Mutating a nanobody against bacterial thioredoxin

Target, bacterial thioredoxin: MSKVQHLDEAGLTQALAAHELILLAFWAPWCGPCQAFAPVFAEIADDYDEVLFGKVNVDAEPGLAAQFAVRSIPLVMAIREGVVLYAQPGGVSASALRELLAHVQAVDMQEVRAALAAEKDEPDV

Starting nanobody (numbered sequentially, not by an antibody scheme): QVQLVESGGGSVQAGGSLRLSCAASGSLSSFEGVAWFRQAPGKGREGVAVIADRTYYGDAVKGRFTISQDNAKNTLYLQMNSLKPEDTAMYYCAATEPWLPAPLYLDYRFYDYWGQGTQVTVSS

The predicted pose of the binder on its target:
Amino acid sequence: MSKVQHLDEAGLTQALAAHELILLAFWAPWCGPCQAFAPVFAEIADDYDEVLFGKVNVDAEPGLAAQFAVRSIPLVMAIREGVVLYAQPGGVSASALRELLAHVQAVDMQEVRAALAAEKDEPDV
Amino acid sequence: QVQLVESGGGSVQAGGSLRLSCAASGSLSSFEGVAWFRQAPGKGREGVAVIADRTYYGDAVKGRFTISQDNAKNTLYLQMNSLKPEDTAMYYCAATEPWLPAPLYLDYRFYDYWGQGTQVTVSS
Repeated sequence: MSKVQHLDEAGLTQALAAHELILLAFWAPWCGPCQAFAPVFAEIADDYDEVLFGKVNVDAEPGLAAQFAVRSIPLVMAIREGVVLYAQPGGVSASALRELLAHVQAVDMQEVRAALAAEKDEPDV
Repeated sequence: QVQLVESGGGSVQAGGSLRLSCAASGSLSSFEGVAWFRQAPGKGREGVAVIADRTYYGDAVKGRFTISQDNAKNTLYLQMNSLKPEDTAMYYCAATEPWLPAPLYLDYRFYDYWGQGTQVTVSS
């Protein structure tokens, strides 16, 4: 069975609480490129036991699609410690996905959170 | 398949100016971030300037360098003023497709499209 989980809003909330790193693919049944990407996503998921690979059907979950500002599909998104670190429209190759995972795992999350907090407090110039 | 080609490098005395250009074979507007990086010998690749949702500059170049983009010519520019010997490096044009949070736009590991670089040498 594929390790890829189909997520609704409750499922994503649980995944964020349970996993440091989540990789999401936003898709829909009518999306041909999504069908081409699905086997790549599933293949890579088998190699990363500590990363949650989730799929969000944007037709079934319009609230999640709106929350994450999904404008086109497929969309690949990496969330680490509750922070979106990466969002790219279009499918990616298996090698690109492995590189993405390596790079997001190497990010200094303290630096990211500090920078985002300073950005929120910055007055409009 | 996008190719990036830098030009405009050279030798200049401290206090001088240079303008770098980066010609792209594909539309630069299709990327979420387009950037200049630099690398001095024996050092890591350092983010210099980025155009993404807004413009970002590395701390060492703020106020002296200006990044700009001409979408009609599909060209990225770096105007470098008040040059210092510390600015001596190979300068690279780069582009990235994904959206990234602000601090990651200066992180070379998130860029997949690179030029071959142009040398800038600043003498005392």

All structures and outcomes here are computed predictions, and none has been checked by experiment.

1. The first variant applies L100Y to the starting design, our initial template. Binder Leu100, in CDR3, packs against Tyr86 on a target strand. The variant is predicted to bind far worse. It has no reliable pose, perhaps because a large phenolic ring cannot fit where leucine sits.

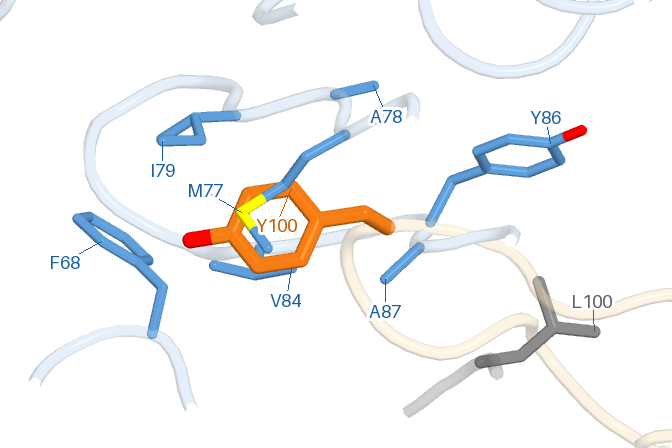
L100Y overlaid on the template pose near target Val84, Tyr86 and Ala87, with the old side chain gray, the new one orange and target residues blue. Each close-up shows one of several predicted models, with close polar atoms joined by dashes; some don't hold up in repeat predictions, and the text doesn't count them.

2. P103L replaces a CDR3 proline that rests on the target's helical Val112 and Ala115. The mutation is predicted to be strongly deleterious, and the binder's placement becomes uncertain. Leucine is also hydrophobic, but it is longer and lacks the ring that restrains the backbone.

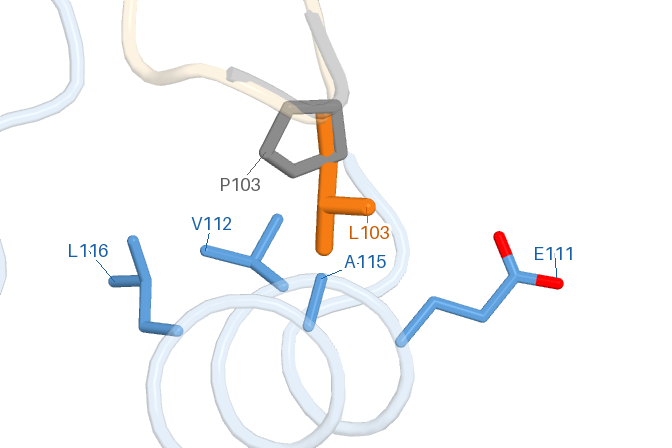
P103L overlaid on the template pose, with target Val112, Ala115 and Leu116.

3. P103S puts a small polar residue at the same contact with target Val112 and Ala115. This variant is a much poorer predicted binder, with no dependable pose. Since serine is small, excess bulk is unlikely to be the whole explanation at this position.

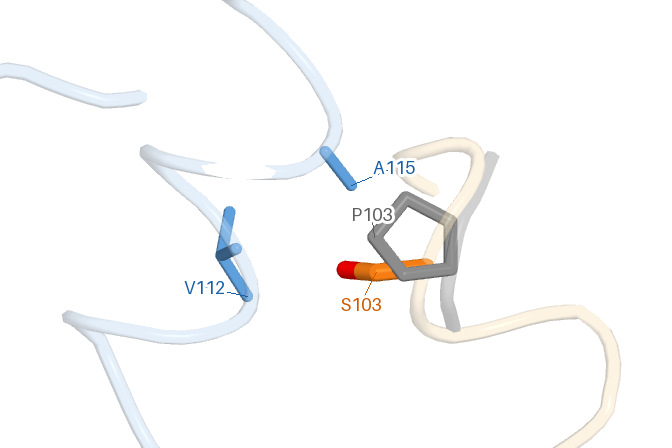
P103S overlaid on the template pose, beside target Val112 and Ala115.

4. P101Y alters another CDR3 proline, which lies against target Leu85. The modelled interface deteriorates sharply. No trustworthy arrangement emerges, and the aromatic ring may be too large for the space beside the strand.

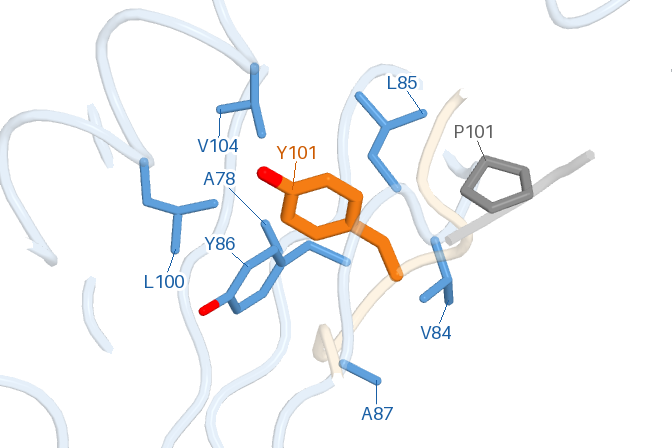
P101Y overlaid on the template pose, with target Val84, Leu85, Tyr86 and Ala87.

5. W99N removes a CDR3 tryptophan that touches target Val84 and Ala87 and forms a backbone-to-backbone hydrogen bond with Ala87. The variant is predicted to bind much worse and cannot be placed with confidence. Asparagine could make the same backbone bond, so the loss of the broad indole surface is the likelier cause.

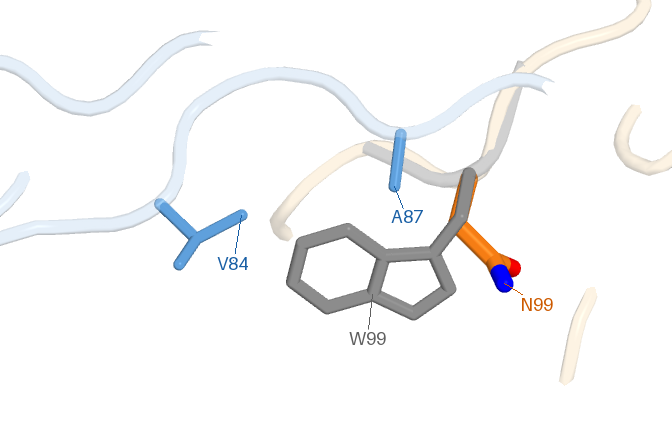
W99N overlaid on the template pose, next to target Val84 and Ala87.

6. P98F changes the CDR3 proline that meets target Tyr86 and Gln88. The predicted effect is severely deleterious, leaving the binding mode unresolved. Phenylalanine adds bulk and frees the backbone, and either could unsettle the loop.

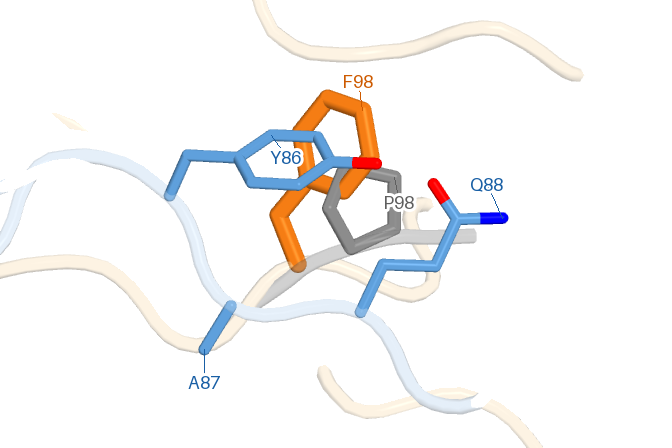
P98F with target Tyr86, Ala87 and Gln88.

7. L100I swaps the binder leucine on target Tyr86 for its isomer. The result is a far poorer predicted binder without a credible pose. Size and hydrophobicity are preserved, which suggests that shape matters: isoleucine branches closer to the backbone.

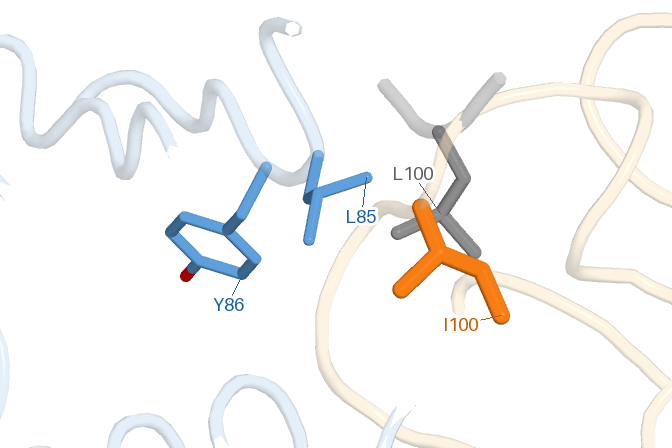
L100I beside target Leu85 and Tyr86.

8. L104S shortens a CDR3 leucine that contacts target Leu85 and Val107. The modelled interface deteriorates greatly, and no pose is well supported. Serine probably cannot cover these two aliphatic side chains as leucine does.

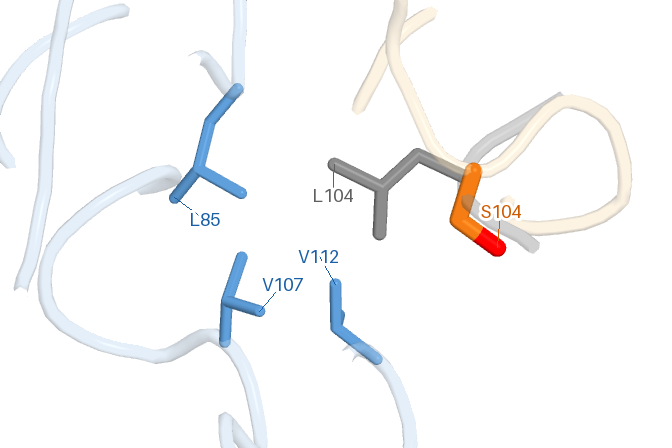
L104S overlaid on the template pose, with target Leu85, Val107 and Val112.

9. A102G removes the methyl group of a CDR3 alanine that only grazes target Glu119. The variant is predicted to bind better and becomes the template. Gly102 makes just marginal contact with target Leu116 and Glu119, so direct packing explains little. Glycine may let the loop turn more easily between its neighbouring prolines.

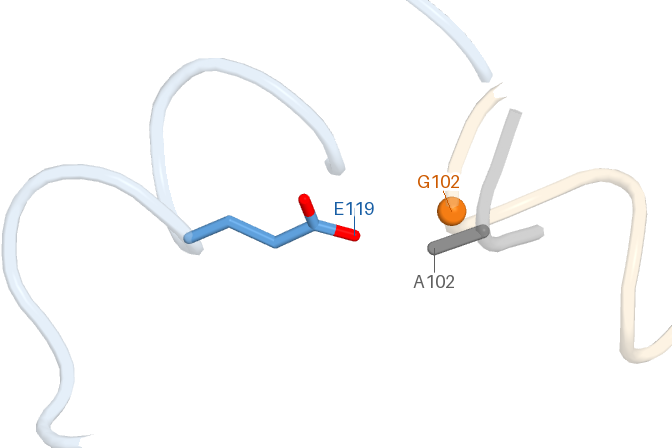
A102G near target Glu119.

10. P103Y is made on the Gly102 template, where binder Pro103 touches target Val112, Ala115 and Leu116. The mutation is predicted to be strongly deleterious. Tyr103 still reaches Val112 and Ala115 but misses Leu116, while binder Arg54 gains a contact with target Glu119. The larger ring may shift the loop on the helix, and the added contact evidently does not compensate.

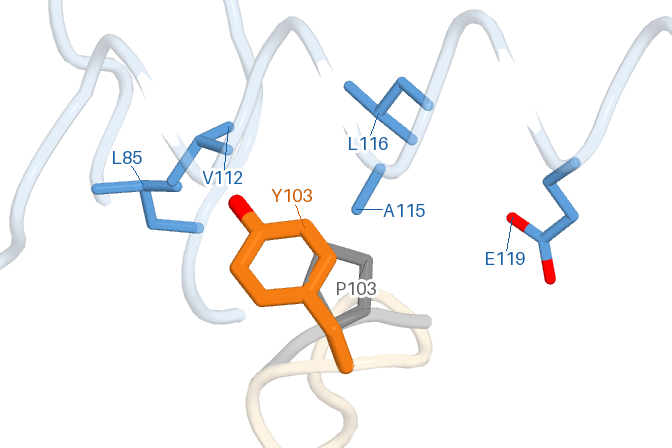
P103Y with target Val112, Ala115, Leu116 and Glu119.

11. G102V puts a branched side chain where the binder's glycine brushes target Leu116 and Glu119. This variant is predicted to bind far worse, with no settled pose. The order of glycine, then alanine, then valine suggests a cramped site or a backbone turn that disfavors side chains.

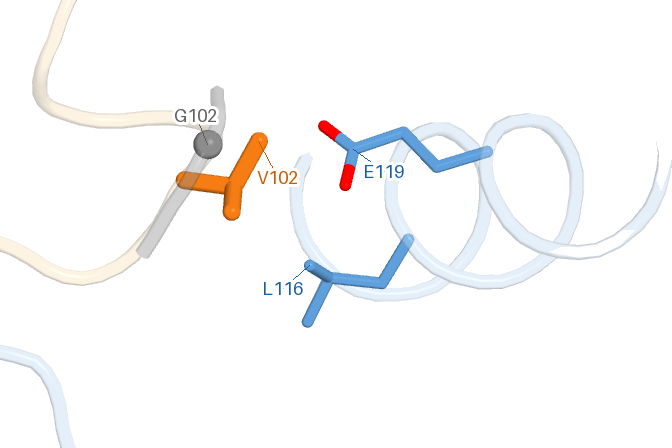
G102V overlaid on the template pose, near target Leu116 and Glu119.

12. Y56S trims a CDR2 tyrosine that has only glancing contact with target Glu119. The modelled interface improves, and Ser56 is carried forward with Gly102. The serine has no consistent contact with the target, so the contacts do not account for the gain.

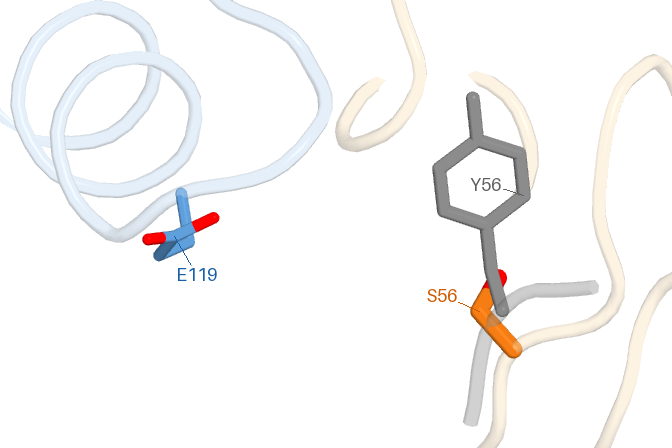
Y56S and target Glu119.

13. P101L replaces the binder proline on target Leu85 with a flexible aliphatic residue. The variant is a much poorer predicted binder. Leu101 packs against target Val84 instead of Leu85. Elsewhere, binder Lys62 forms a salt bridge with target Glu122, binder Trp99 gains contact with target Tyr86, and binder Glu97 loses a hydrogen bond to target Gln88. Leucine may be too long to sit properly against Leu85.

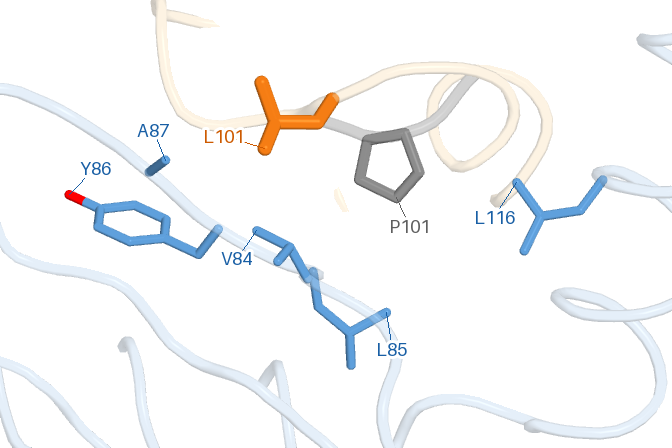
P101L with target Val84, Leu85, Tyr86 and Leu116.

14. P101V tries a shorter, beta-branched residue in place of the same proline against target Leu85. It is predicted to be beneficial and joins Ser56 and Gly102 in the template. Val101 packs on target Leu85 and Leu116 and makes a backbone-to-backbone hydrogen bond with Leu85. As with leucine, binder Trp99 gains target Tyr86 and the bond from binder Glu97 to target Gln88 disappears, so those changes do not separate the two outcomes. Valine has the backbone NH that proline lacks, but so do leucine and tyrosine. Its compact, strand-favoring shape probably lets the new bond form while preserving the packing.

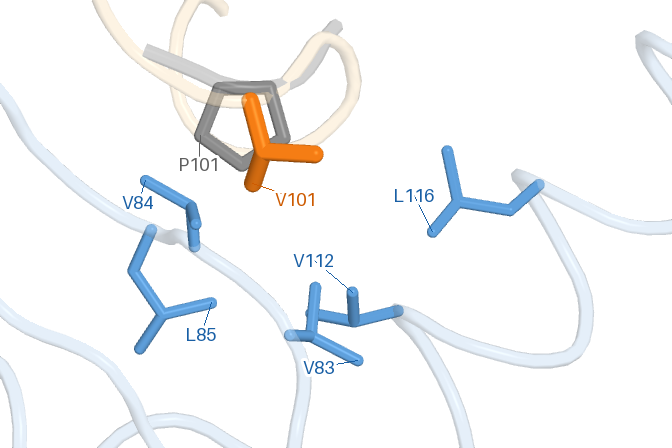
P101V with target Val84, Leu85, Val112 and Leu116.

15. E97S shortens a CDR3 glutamate that now scarcely reaches target Gln88. The mutation is predicted to be neutral, and the template keeps Glu97. Serine makes similarly faint contact with Gln88, suggesting that this side chain contributes little in the current template.

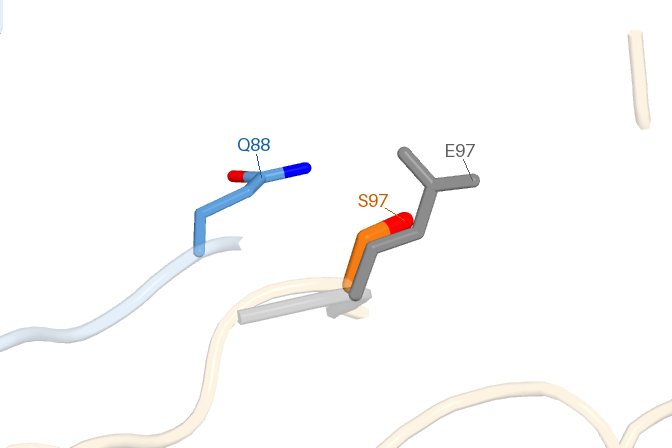
E97S beside target Gln88.

16. R109Y replaces a CDR3 arginine that packs against the target's helical His103 and makes a backbone hydrogen bond to it. The variant is predicted to bind worse. Tyr109 keeps the packing but not the hydrogen bond, and binder Arg54 gains a salt bridge with target Glu122. The rigid ring may displace the backbone enough to break the bond, a loss the salt bridge apparently does not offset.

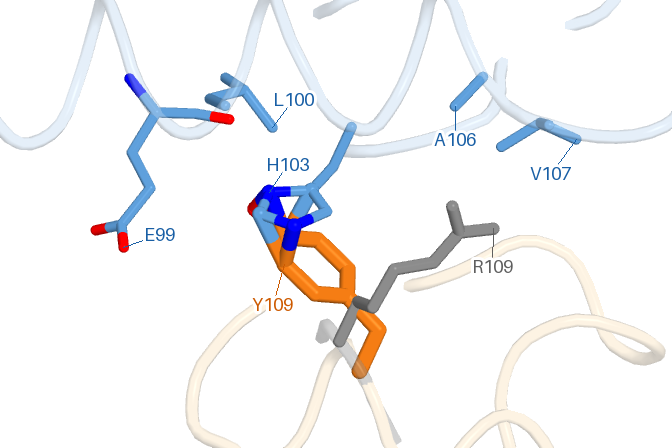
R109Y with target Glu99, Leu100, His103, Ala106 and Val107.

17. P103F places a nonpolar aromatic ring where binder Pro103 meets target Val112 and Ala115. The modelled interface deteriorates severely, and the pose is uncertain. Leucine, serine, tyrosine and phenylalanine all fare badly here, which points to a need for proline's compact shape or its backbone restraint.

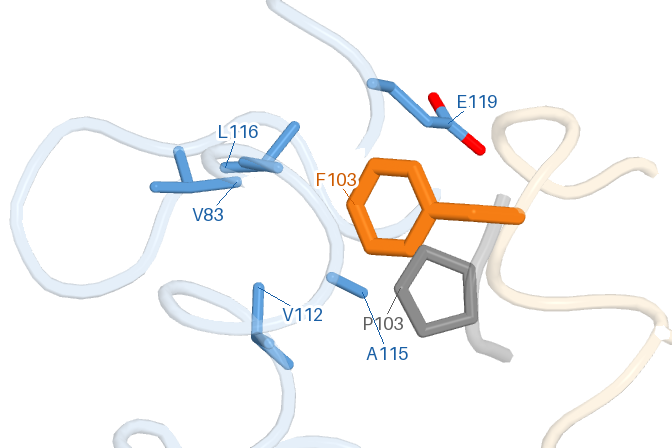
P103F with target Val112, Ala115, Leu116 and Glu119.

18. L100G removes the binder side chain that lies on target Tyr86. The variant is a far poorer predicted binder and has no convincing pose. Glycine gives up the packing and probably loosens the loop. Together with tyrosine and isoleucine, it suggests a close fit to leucine's size and shape.

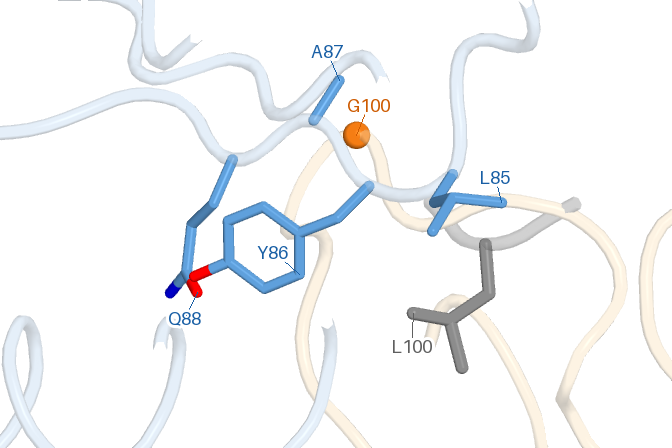
L100G overlaid on the template pose, with target Leu85, Tyr86, Ala87 and Gln88.

The best design is the template from variant 14, carrying Y56S, P101V and A102G. It is predicted to bind far better than the starting nanobody, and its interface is modelled with confidence.

Final nanobody: QVQLVESGGGSVQAGGSLRLSCAASGSLSSFEGVAWFRQAPGKGREGVAVIADRTSYGDAVKGRFTISQDNAKNTLYLQMNSLKPEDTAMYYCAATEPWLVGPLYLDYRFYDYWGQGTQVTVSS

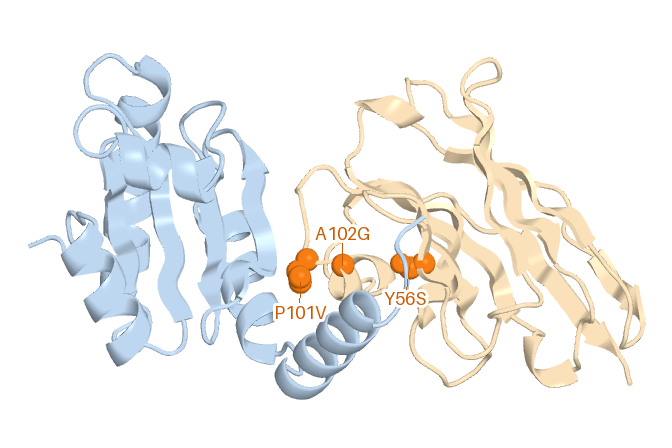
The final complex, with the target pale blue, the binder pale orange and side chains that differ from the start as orange spheres.

The predictions favor a CDR3 that lays closely fitted, mostly nonpolar residues along the target's strand from Val84 to Gln88. Binder Pro98 meets Tyr86 and Gln88, the large ring of Trp99 covers Val84, Tyr86 and Ala87, and Leu100 rests on Tyr86. At binder position 101, compact valine is preferred, bridging target Leu85 and Leu116. Backbone hydrogen bonds from Trp99 and Val101 to target Ala87 and Leu85 tie the loop to the strand.

Toward the helices, the predictions favor glycine at binder position 102, proline at 103 against target Val112 and Ala115, and leucine at 104 against target Leu85 and Val107. Binder Arg109 is preferred to tyrosine at target His103. Binder Phe110 contacts target His103, Val104 and Val107, but no variant tests it. At the margins, serine is favored over tyrosine at binder position 56, and position 97 accepts glutamate or serine.

The changes to avoid, by these predictions, are aromatic rings at binder positions 98, 100, 101 and 103, leucine at 101, added bulk at 102, and small polar residues at 99, 103 and 104. Even isoleucine is a poor substitute for binder Leu100, and peripheral salt bridges do not appear to make up for a disturbed CDR3 fit.